# Fitting a nanobody to a *Litorivicinus lipolyticus* transporter

A loop serine lies at the heart of this binding site, offering both its hydroxyl and its backbone for hydrogen bonds. It belongs to our target, a protein annotated as a transporter from *Litorivicinus lipolyticus*. Every structure and binding effect we discuss is inferred by computation, and none is measured.

Target sequence: MLLGLDPRLSPDLLHALASMGHGDSIALVDANYPAAAQATRLICARGFGLIDALQAVQSLLPLESASMPNAERPIHQKIQQCCKISVAPLPDSEFYSAVRGCFAIVATGAPELYGNVVLTKAAIGS

Starting nanobody: QVQLVESGGGLVQAGGSLRLSCAASGYISSIGIMGWYRQAPGKERELVAGILIANGNGYYADSVKGRFTISRDNAKNTVYLQMNSLKPEDTAVYYCAAVDFRDGPTQYWGQGTQVTVSS

Co-folded model of the target and the binder:
Amino acid sequence: MLLGLDPRLSPDLLHALASMGHGDSIALVDANYPAAAQATRLICARGFGLIDALQAVQSLLPLESASMPNAERPIHQKIQQCCKISVAPLPDSEFYSAVRGCFAIVATGAPELYGNVVLTKAAIGS
Amino acid sequence: QVQLVESGGGLVQAGGSLRLSCAASGYISSIGIMGWYRQAPGKERELVAGILIANGNGYYADSVKGRFTISRDNAKNTVYLQMNSLKPEDTAVYYCAAVDFRDGPTQYWGQGTQVTVSS
């Protein structure tokens, strides 16, 4: 654990966030999502819910866009409430294509169906 | 490009009401969300309310539920935030936000309007 960092940021998650460039994306996915099969870089965070992961990630990652499935479940209201920017609810084909294209996928322990979000890194300094 | 212009901010006593407006202009055909965020001095920007353009469904921060209502005028590309029962902790700069849903969604921000709630 390091001073000034959210304690939910594991070494693997910190490494991935530090490695991302402007316009790279990271997906936070629920426990049902086949993250291991699809991830270019898999980060395991099974001890955390989706909102926990979102809070931890956005404490360091500047966001220019965010998207989630268009399923209008209670988890999606919580994602909108938690995220520092508005989160676009996208059709499944578009959203899950974005997940597969992410720099990394964070596999959470979230039990909620469609409890997934894609976050895209903003440039720092402008 | 999308431009957002806020209006309706000001000074109000606790318990009072204000109505904020945000008019969207420019290339707005793909805007799928409009909403409001606020930032108080020394704090991070936080959600206040948002509305999905396709179905008109609103969502709110827990701190404003039951006091604030977001609505949309379909003909004017304008969203409103009705703020009732205002508290000093509602004091902040309020920013209109919009999201264009085209490939690689893009967030746009207004210039902000000051809301000050005196006790």

Numbering runs sequentially along each chain, without an antibody scheme, and all substitutions are in the binder.

Our serine is target S86. Binder framework residue Y37 hydrogen-bonds to it, and other framework residues engage target Q81, K84 and I85. Among the binding loops, CDR1 touches target S86 and P89, CDR2 reaches target E72, Q80 and P89, and CDR3 lies along the target from I85 to P89.

We compare each mutant with the reference, the best design so far, beginning with this nanobody.

## 1. I33A, L52W, Q107E

Q: What is your call on I33A, L52W and Q107E: keep, cut, or indifferent?

A: Cut; predicted binding worsens sharply. In the reference, I33 (CDR1) and L52 (CDR2) rest against target P89, while Q107 (CDR3) hydrogen-bonds to the target S86 backbone. Alanine may leave a gap, tryptophan may crowd, and glutamate's side chain cannot donate a hydrogen bond. The mutant has no reliable pose to test these ideas.

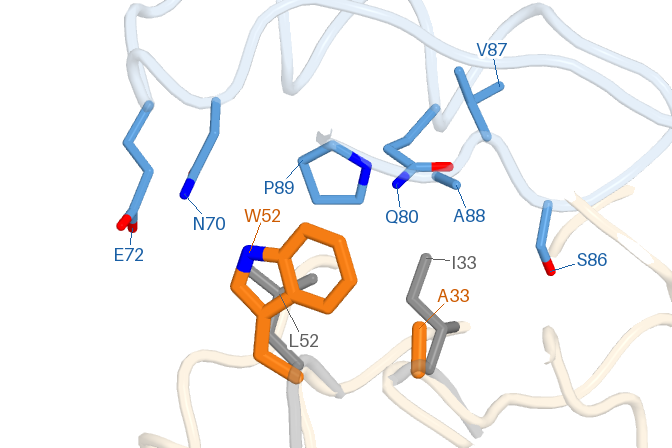
L52W and I33A overlaid on the reference pose near target Q80, S86 and P89, with old side chains gray, new ones orange and target residues blue. The close-ups each come from a single predicted structure, whose polar contacts are dashed; some don't hold up in repeat predictions, and the text doesn't count them.

## 2. Y59F, F101Y, P105L

Q: What outcome do you expect from Y59F, F101Y and P105L?

A: Binding is likely to be greatly impaired. Y59 (CDR2) normally leans on target Q80, and F101 and P105 (CDR3) cover target A88. The mutant loses one hydroxyl, gains another and gives up a rigid proline. Its placement is uncertain, so contacts cannot tell us which matters.

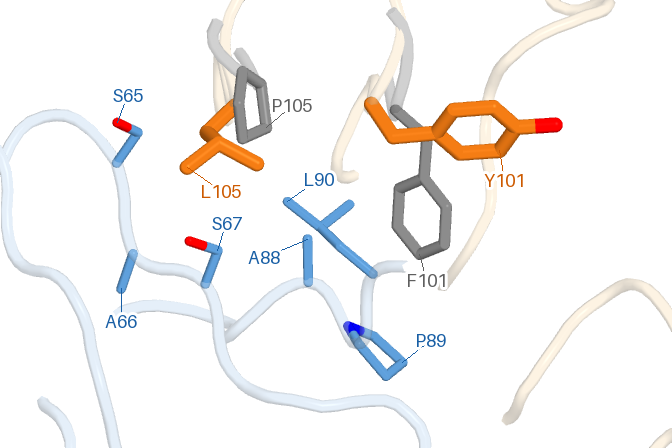
P105L and F101Y overlaid on the reference pose near target S65, A88 and P89.

## 3. I33F, Q107L

Q: How does a mutant with I33F and Q107L compare with the reference?

A: It is predicted to underperform badly, with no dependable pose. Phenylalanine may be too bulky where I33 meets target S86 and P89, and leucine cannot reproduce Q107's hydrogen bond to the target backbone.

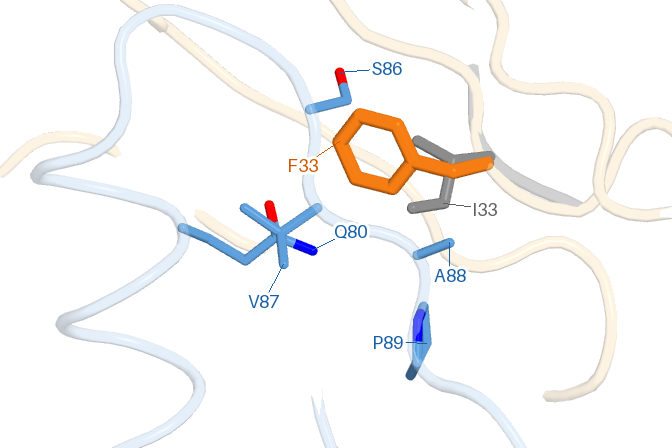
I33F overlaid on the reference pose near target Q80, S86 and P89.

## 4. L52Y, F101Y, D103R

Q: Can you tell me whether L52Y, F101Y and D103R improve or worsen binding?

A: They improve predicted binding, and all three enter the new reference. Y52 keeps leucine's contact with target P89 and adds packing and a hydrogen bond with target Q80, a job suited to a ring tipped with a hydroxyl. Y101 covers target A88 and P89 as phenylalanine does. Position 103 (CDR3) makes no lasting contact before or after, and binder N57 loses its hydrogen bond to target E72. Y52 offers a plausible explanation, though its effect is not isolated.

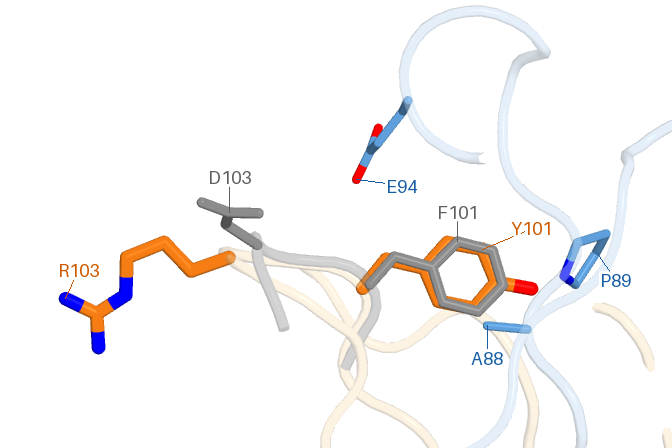
F101Y and D103R with target A88, P89 and E94.

## 5. Y52F, A97D, V99G

Q: Should we expect Y52F, A97D and V99G to leave binding intact, or change it?

A: Expect a large change for the worse. Phenylalanine lacks the hydroxyl that Y52 offers target Q80. In CDR3, A97 grazes target S86 and V99 sits against it, so aspartate may bury a charge while glycine opens a cavity. Without a trustworthy pose, these remain guesses.

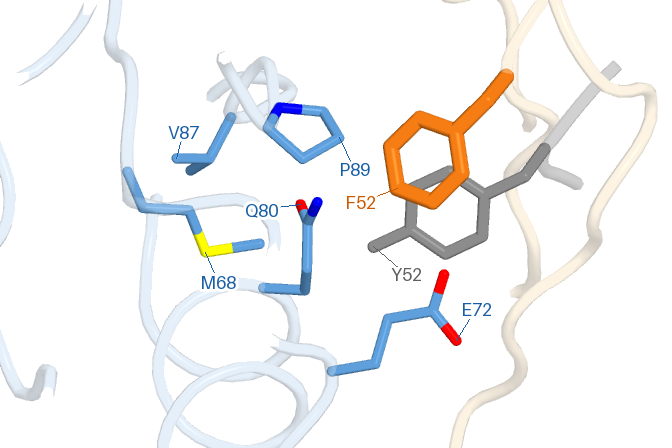
Y52F with target E72, Q80 and P89.

## 6. Y52Q, P105A

Q: Keep, cut, or indifferent: where do you put Y52Q with P105A?

A: Cut; modelled binding falls steeply, and no clear pose emerges. Glutamine can hydrogen-bond but lacks the ring that Y52 sets against target Q80 and P89. Alanine may loosen the loop where P105 meets target A88.

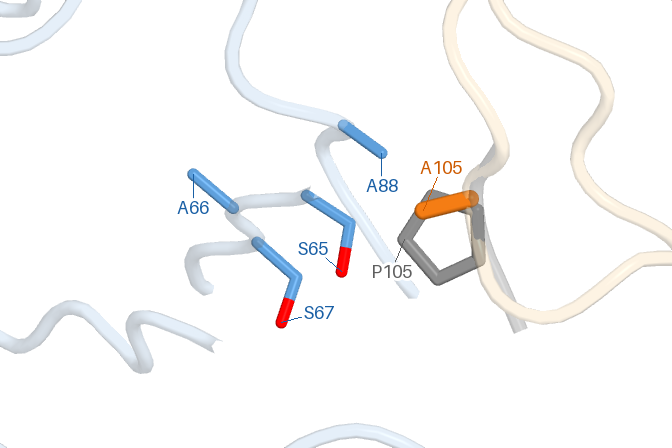
P105A with target S65, S67 and A88.

## 7. Y101W, P105I

Q: What is the expected outcome of Y101W with P105I?

A: Binding is predicted to improve, and this mutant becomes the reference. W101 retains tyrosine's contacts with target A88 and P89 and extends to target L90. Where proline meets only target A88, I105 also reaches target S65 and S67. Broader nonpolar coverage of these strands seems to outweigh the loss of binder I33's packing against target S86, though we cannot divide the credit between the substitutions.

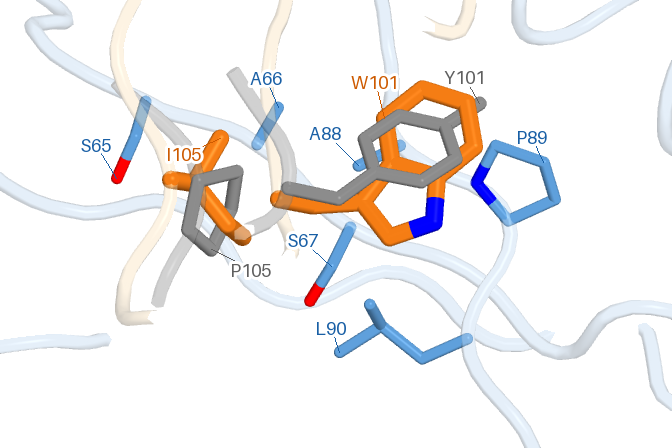
P105I and Y101W with target S65, S67, A88, P89 and L90.

## 8. Y59A, V99I

Q: How do you rate Y59A with V99I against the reference?

A: It probably underperforms by a wide margin. Alanine removes the ring lying on target Q80, and isoleucine adds bulk where V99 already meets target S86. Either could hurt, but the model cannot place this mutant with confidence.

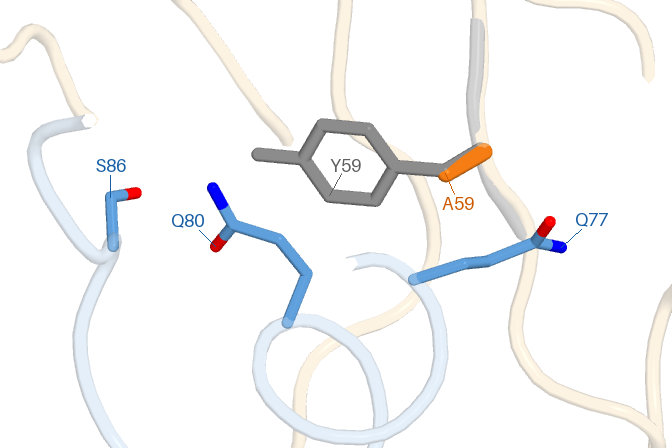
Y59A overlaid on the reference pose near target Q77, Q80 and S86.

## 9. N55Y, Y59K, I105V

Q: Do N55Y, Y59K and I105V improve binding or worsen it?

A: They worsen it greatly in the prediction. N55 (CDR2), which only brushes target E72, becomes much larger. A flexible, charged chain replaces the ring on target Q80, and valine shortens the reach toward target S65 and S67. The pose is unresolved, and so is the cause.

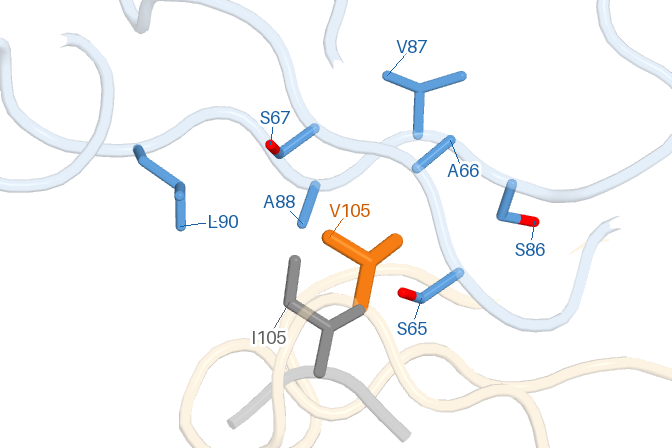
I105V overlaid on the reference pose near target S65, S67 and A88.

## 10. V99H, I105S, Q107W

Q: Will V99H, I105S and Q107W leave binding as it is, or change it?

A: They change predicted binding, much for the worse, and the nanobody sits differently. H99 still touches target S86, now with a hydrogen bond, and also meets target Q80. Residue 105 leaves the strands for target Q77 and Q80, while W107 rests on target P89 without glutamine's bond to the target S86 backbone. New contacts in another pose need not repay those lost.

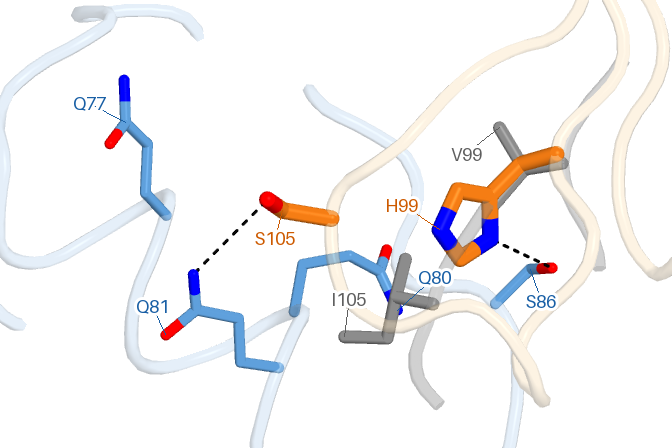
I105S and V99H near target Q77, Q80 and S86, with the reference binder overlaid on the mutant's pose.

## 11. A97K, V99Q, Q107N

Q: Would you keep A97K, V99Q and Q107N, cut them, or be indifferent?

A: Cut; computed binding is far worse, with no convincing pose. All three positions border target S86 in the reference. Lysine and glutamine may overfill the space held by small nonpolar residues, and asparagine may be too short for Q107's hydrogen bond.

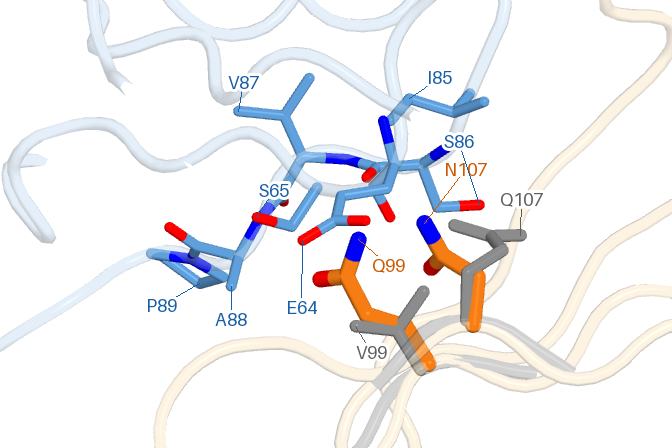
V99Q and Q107N overlaid on the reference pose near target I85, S86 and A88.

## 12. Y52F, Y59N, I105L

Q: What would you forecast for Y52F, Y59N and I105L?

A: Expect severely impaired binding. Both tyrosines beside target Q80 change, with position 52 losing its hydroxyl and 59 its ring. Leucine branches differently from isoleucine and may fit target S65, S67 and A88 less well, though no firm pose confirms this.

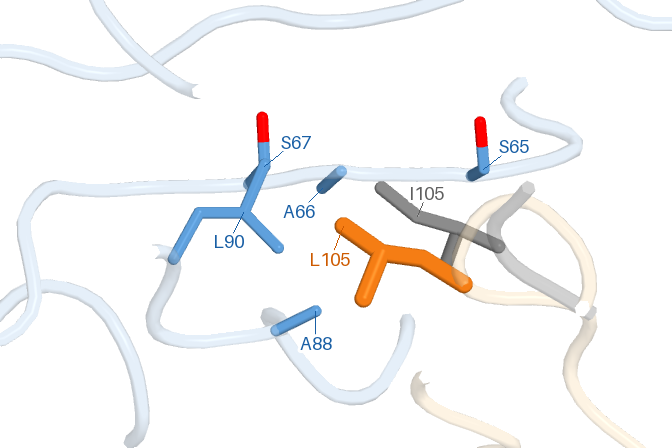
I105L overlaid on the reference pose near target S65, S67 and A88.

## 13. Y52L, W101M, I105P

Q: How does the binder fare with Y52L, W101M and I105P?

A: It probably falls far short of the reference. L52 loses the hydrogen bond to target Q80 and merely skims target E72 and P89. M101 gives up target L90, and P105 keeps only target A88. Binder I33 regains packing on target S86 and P89, and binder N55 bonds to target E72 again, but these apparently do not compensate.

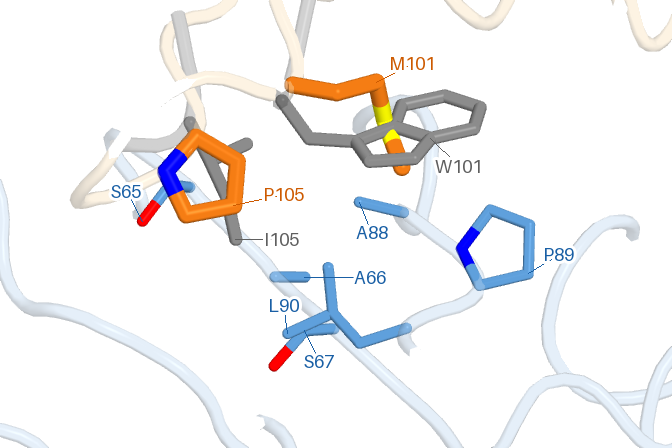
I105P and W101M with target S65, S67, A88, P89 and L90.

## 14. Y59F, I105M, Q107Y

Q: Is binding better or worse with Y59F, I105M and Q107Y?

A: Far worse, as modelled. The ring beside target Q80 loses its hydroxyl, a more flexible chain faces target A88, and a bulky ring replaces the amide bonded to target S86. The pose is too uncertain to single out a cause.

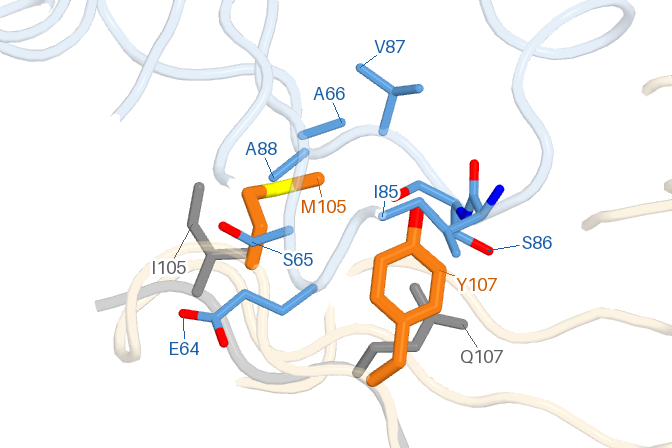
I105M and Q107Y overlaid on the reference pose near target S65, S86 and A88.

## 15. I33L, Y59F, I105P

Q: Should I33L, Y59F and I105P preserve binding, or shift it?

A: Expect a large shift for the worse. I33 only lightly touches the target around S86 in the reference, and Y59F retains a ring for target Q80, so both look mild. Proline probably forfeits the contacts with target S65 and S67, but without a credible pose we cannot excuse the other substitutions.

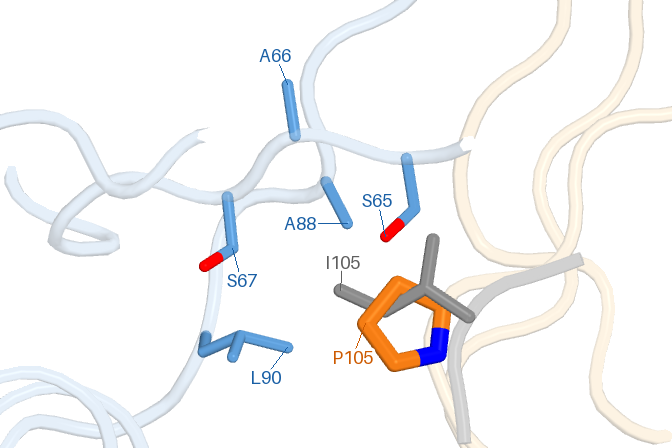
I105P with target S65, S67 and A88.

## 16. A97V, V99I, W101S

Q: What is your verdict on A97V, V99I and W101S: keep, cut, or indifferent?

A: Cut; predicted binding drops heavily. Positions 97 and 99 both grow beside target S86, while serine is too small to replace tryptophan across target A88, P89 and L90. Crowding and lost coverage are plausible, though the model settles on no pose.

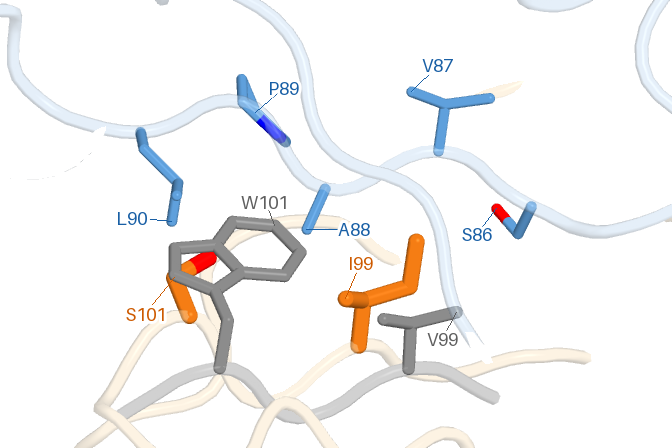
W101S and V99I overlaid on the reference pose near target S86, A88, P89 and L90.

## 17. G32N, W101F, I105P

Q: What result do you anticipate from G32N, W101F and I105P?

A: Binding is expected to be much weaker. G32 (CDR1) has no stable contact, whereas N32 touches target P89 and hydrogen-bonds to its backbone. Binder I33 also gains target P89, and binder Y52 and N55 engage target E72. Yet F101 holds only target L90, and P105 only target A88, suggesting that CDR3 coverage is worth more than these additions.

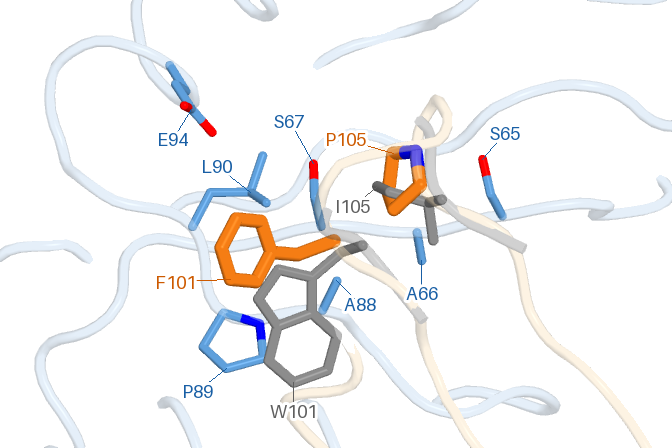
I105P and W101F with target S65, S67, A88, P89 and L90.

## 18. W101F, I105P, Q107D

Q: How do W101F, I105P and Q107D measure up against the reference?

A: The mutant probably does far worse, and its position on the target is unclear. The substitutions at 101 and 105 likely shrink the packing around target A88, while aspartate is shorter than Q107 and lacks its amide for bonding to target S86.

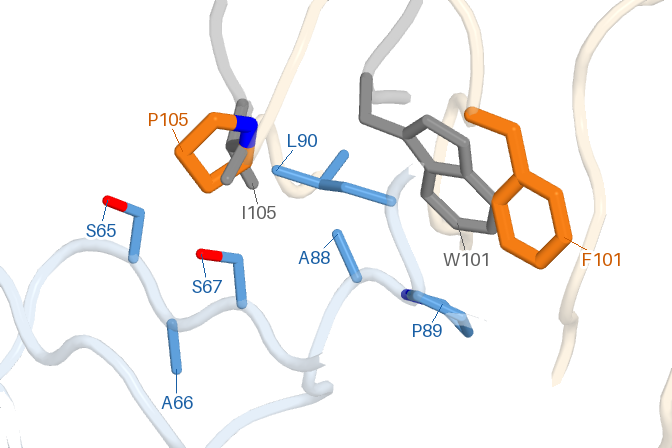
I105P and W101F beside target S65, A88, P89 and L90.

## What the target asks of a binder

Mutant 7 is the best design overall, with predicted binding far better than the start and a confidently modelled interface. Relative to the starting nanobody, it carries L52Y, F101W, D103R and P105I.

Final sequence: QVQLVESGGGLVQAGGSLRLSCAASGYISSIGIMGWYRQAPGKERELVAGIYIANGNGYYADSVKGRFTISRDNAKNTVYLQMNSLKPEDTAVYYCAAVDWRRGITQYWGQGTQVTVSS

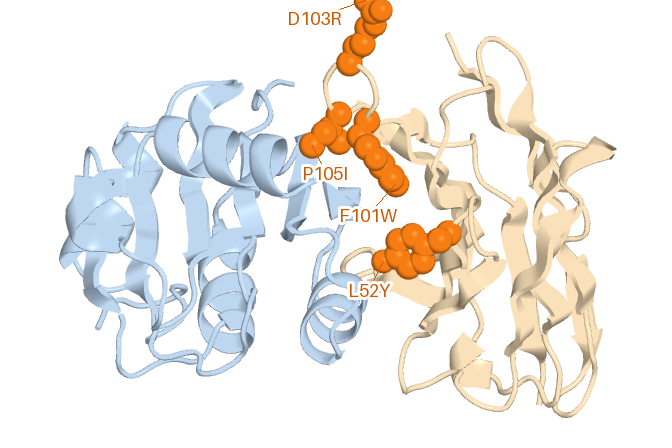
The whole final complex, with the target pale blue, the binder pale orange and side chains that differ from the start as orange spheres.

The predictions favor broad nonpolar coverage of the target's strands: a large aromatic, tryptophan, at binder 101 over target A88, P89 and L90, and isoleucine at binder 105 against target S65, S67 and A88. They also favor tyrosines at binder 52 and 59. The first hydrogen-bonds to target Q80 while resting on target P89, and the second lies against target Q80.

Around target S86, the preferred binder residues are small A97, compact V99 and Q107, whose amide reaches the target backbone. The framework completes the interface, with Y37 bonded to target I85 and S86, E44 forming a salt bridge with target K84, and L47, Y60 and D62 engaging target Q81. These framework positions go untested, and binder R103 has no demonstrated role.

The predictions discourage adding bulk or charge around target S86, stripping rings or hydroxyls near target Q80, and trading CDR3 packing for contacts with target E72. Because every mutant combines substitutions, these preferences are firmer for the combinations than for any single residue.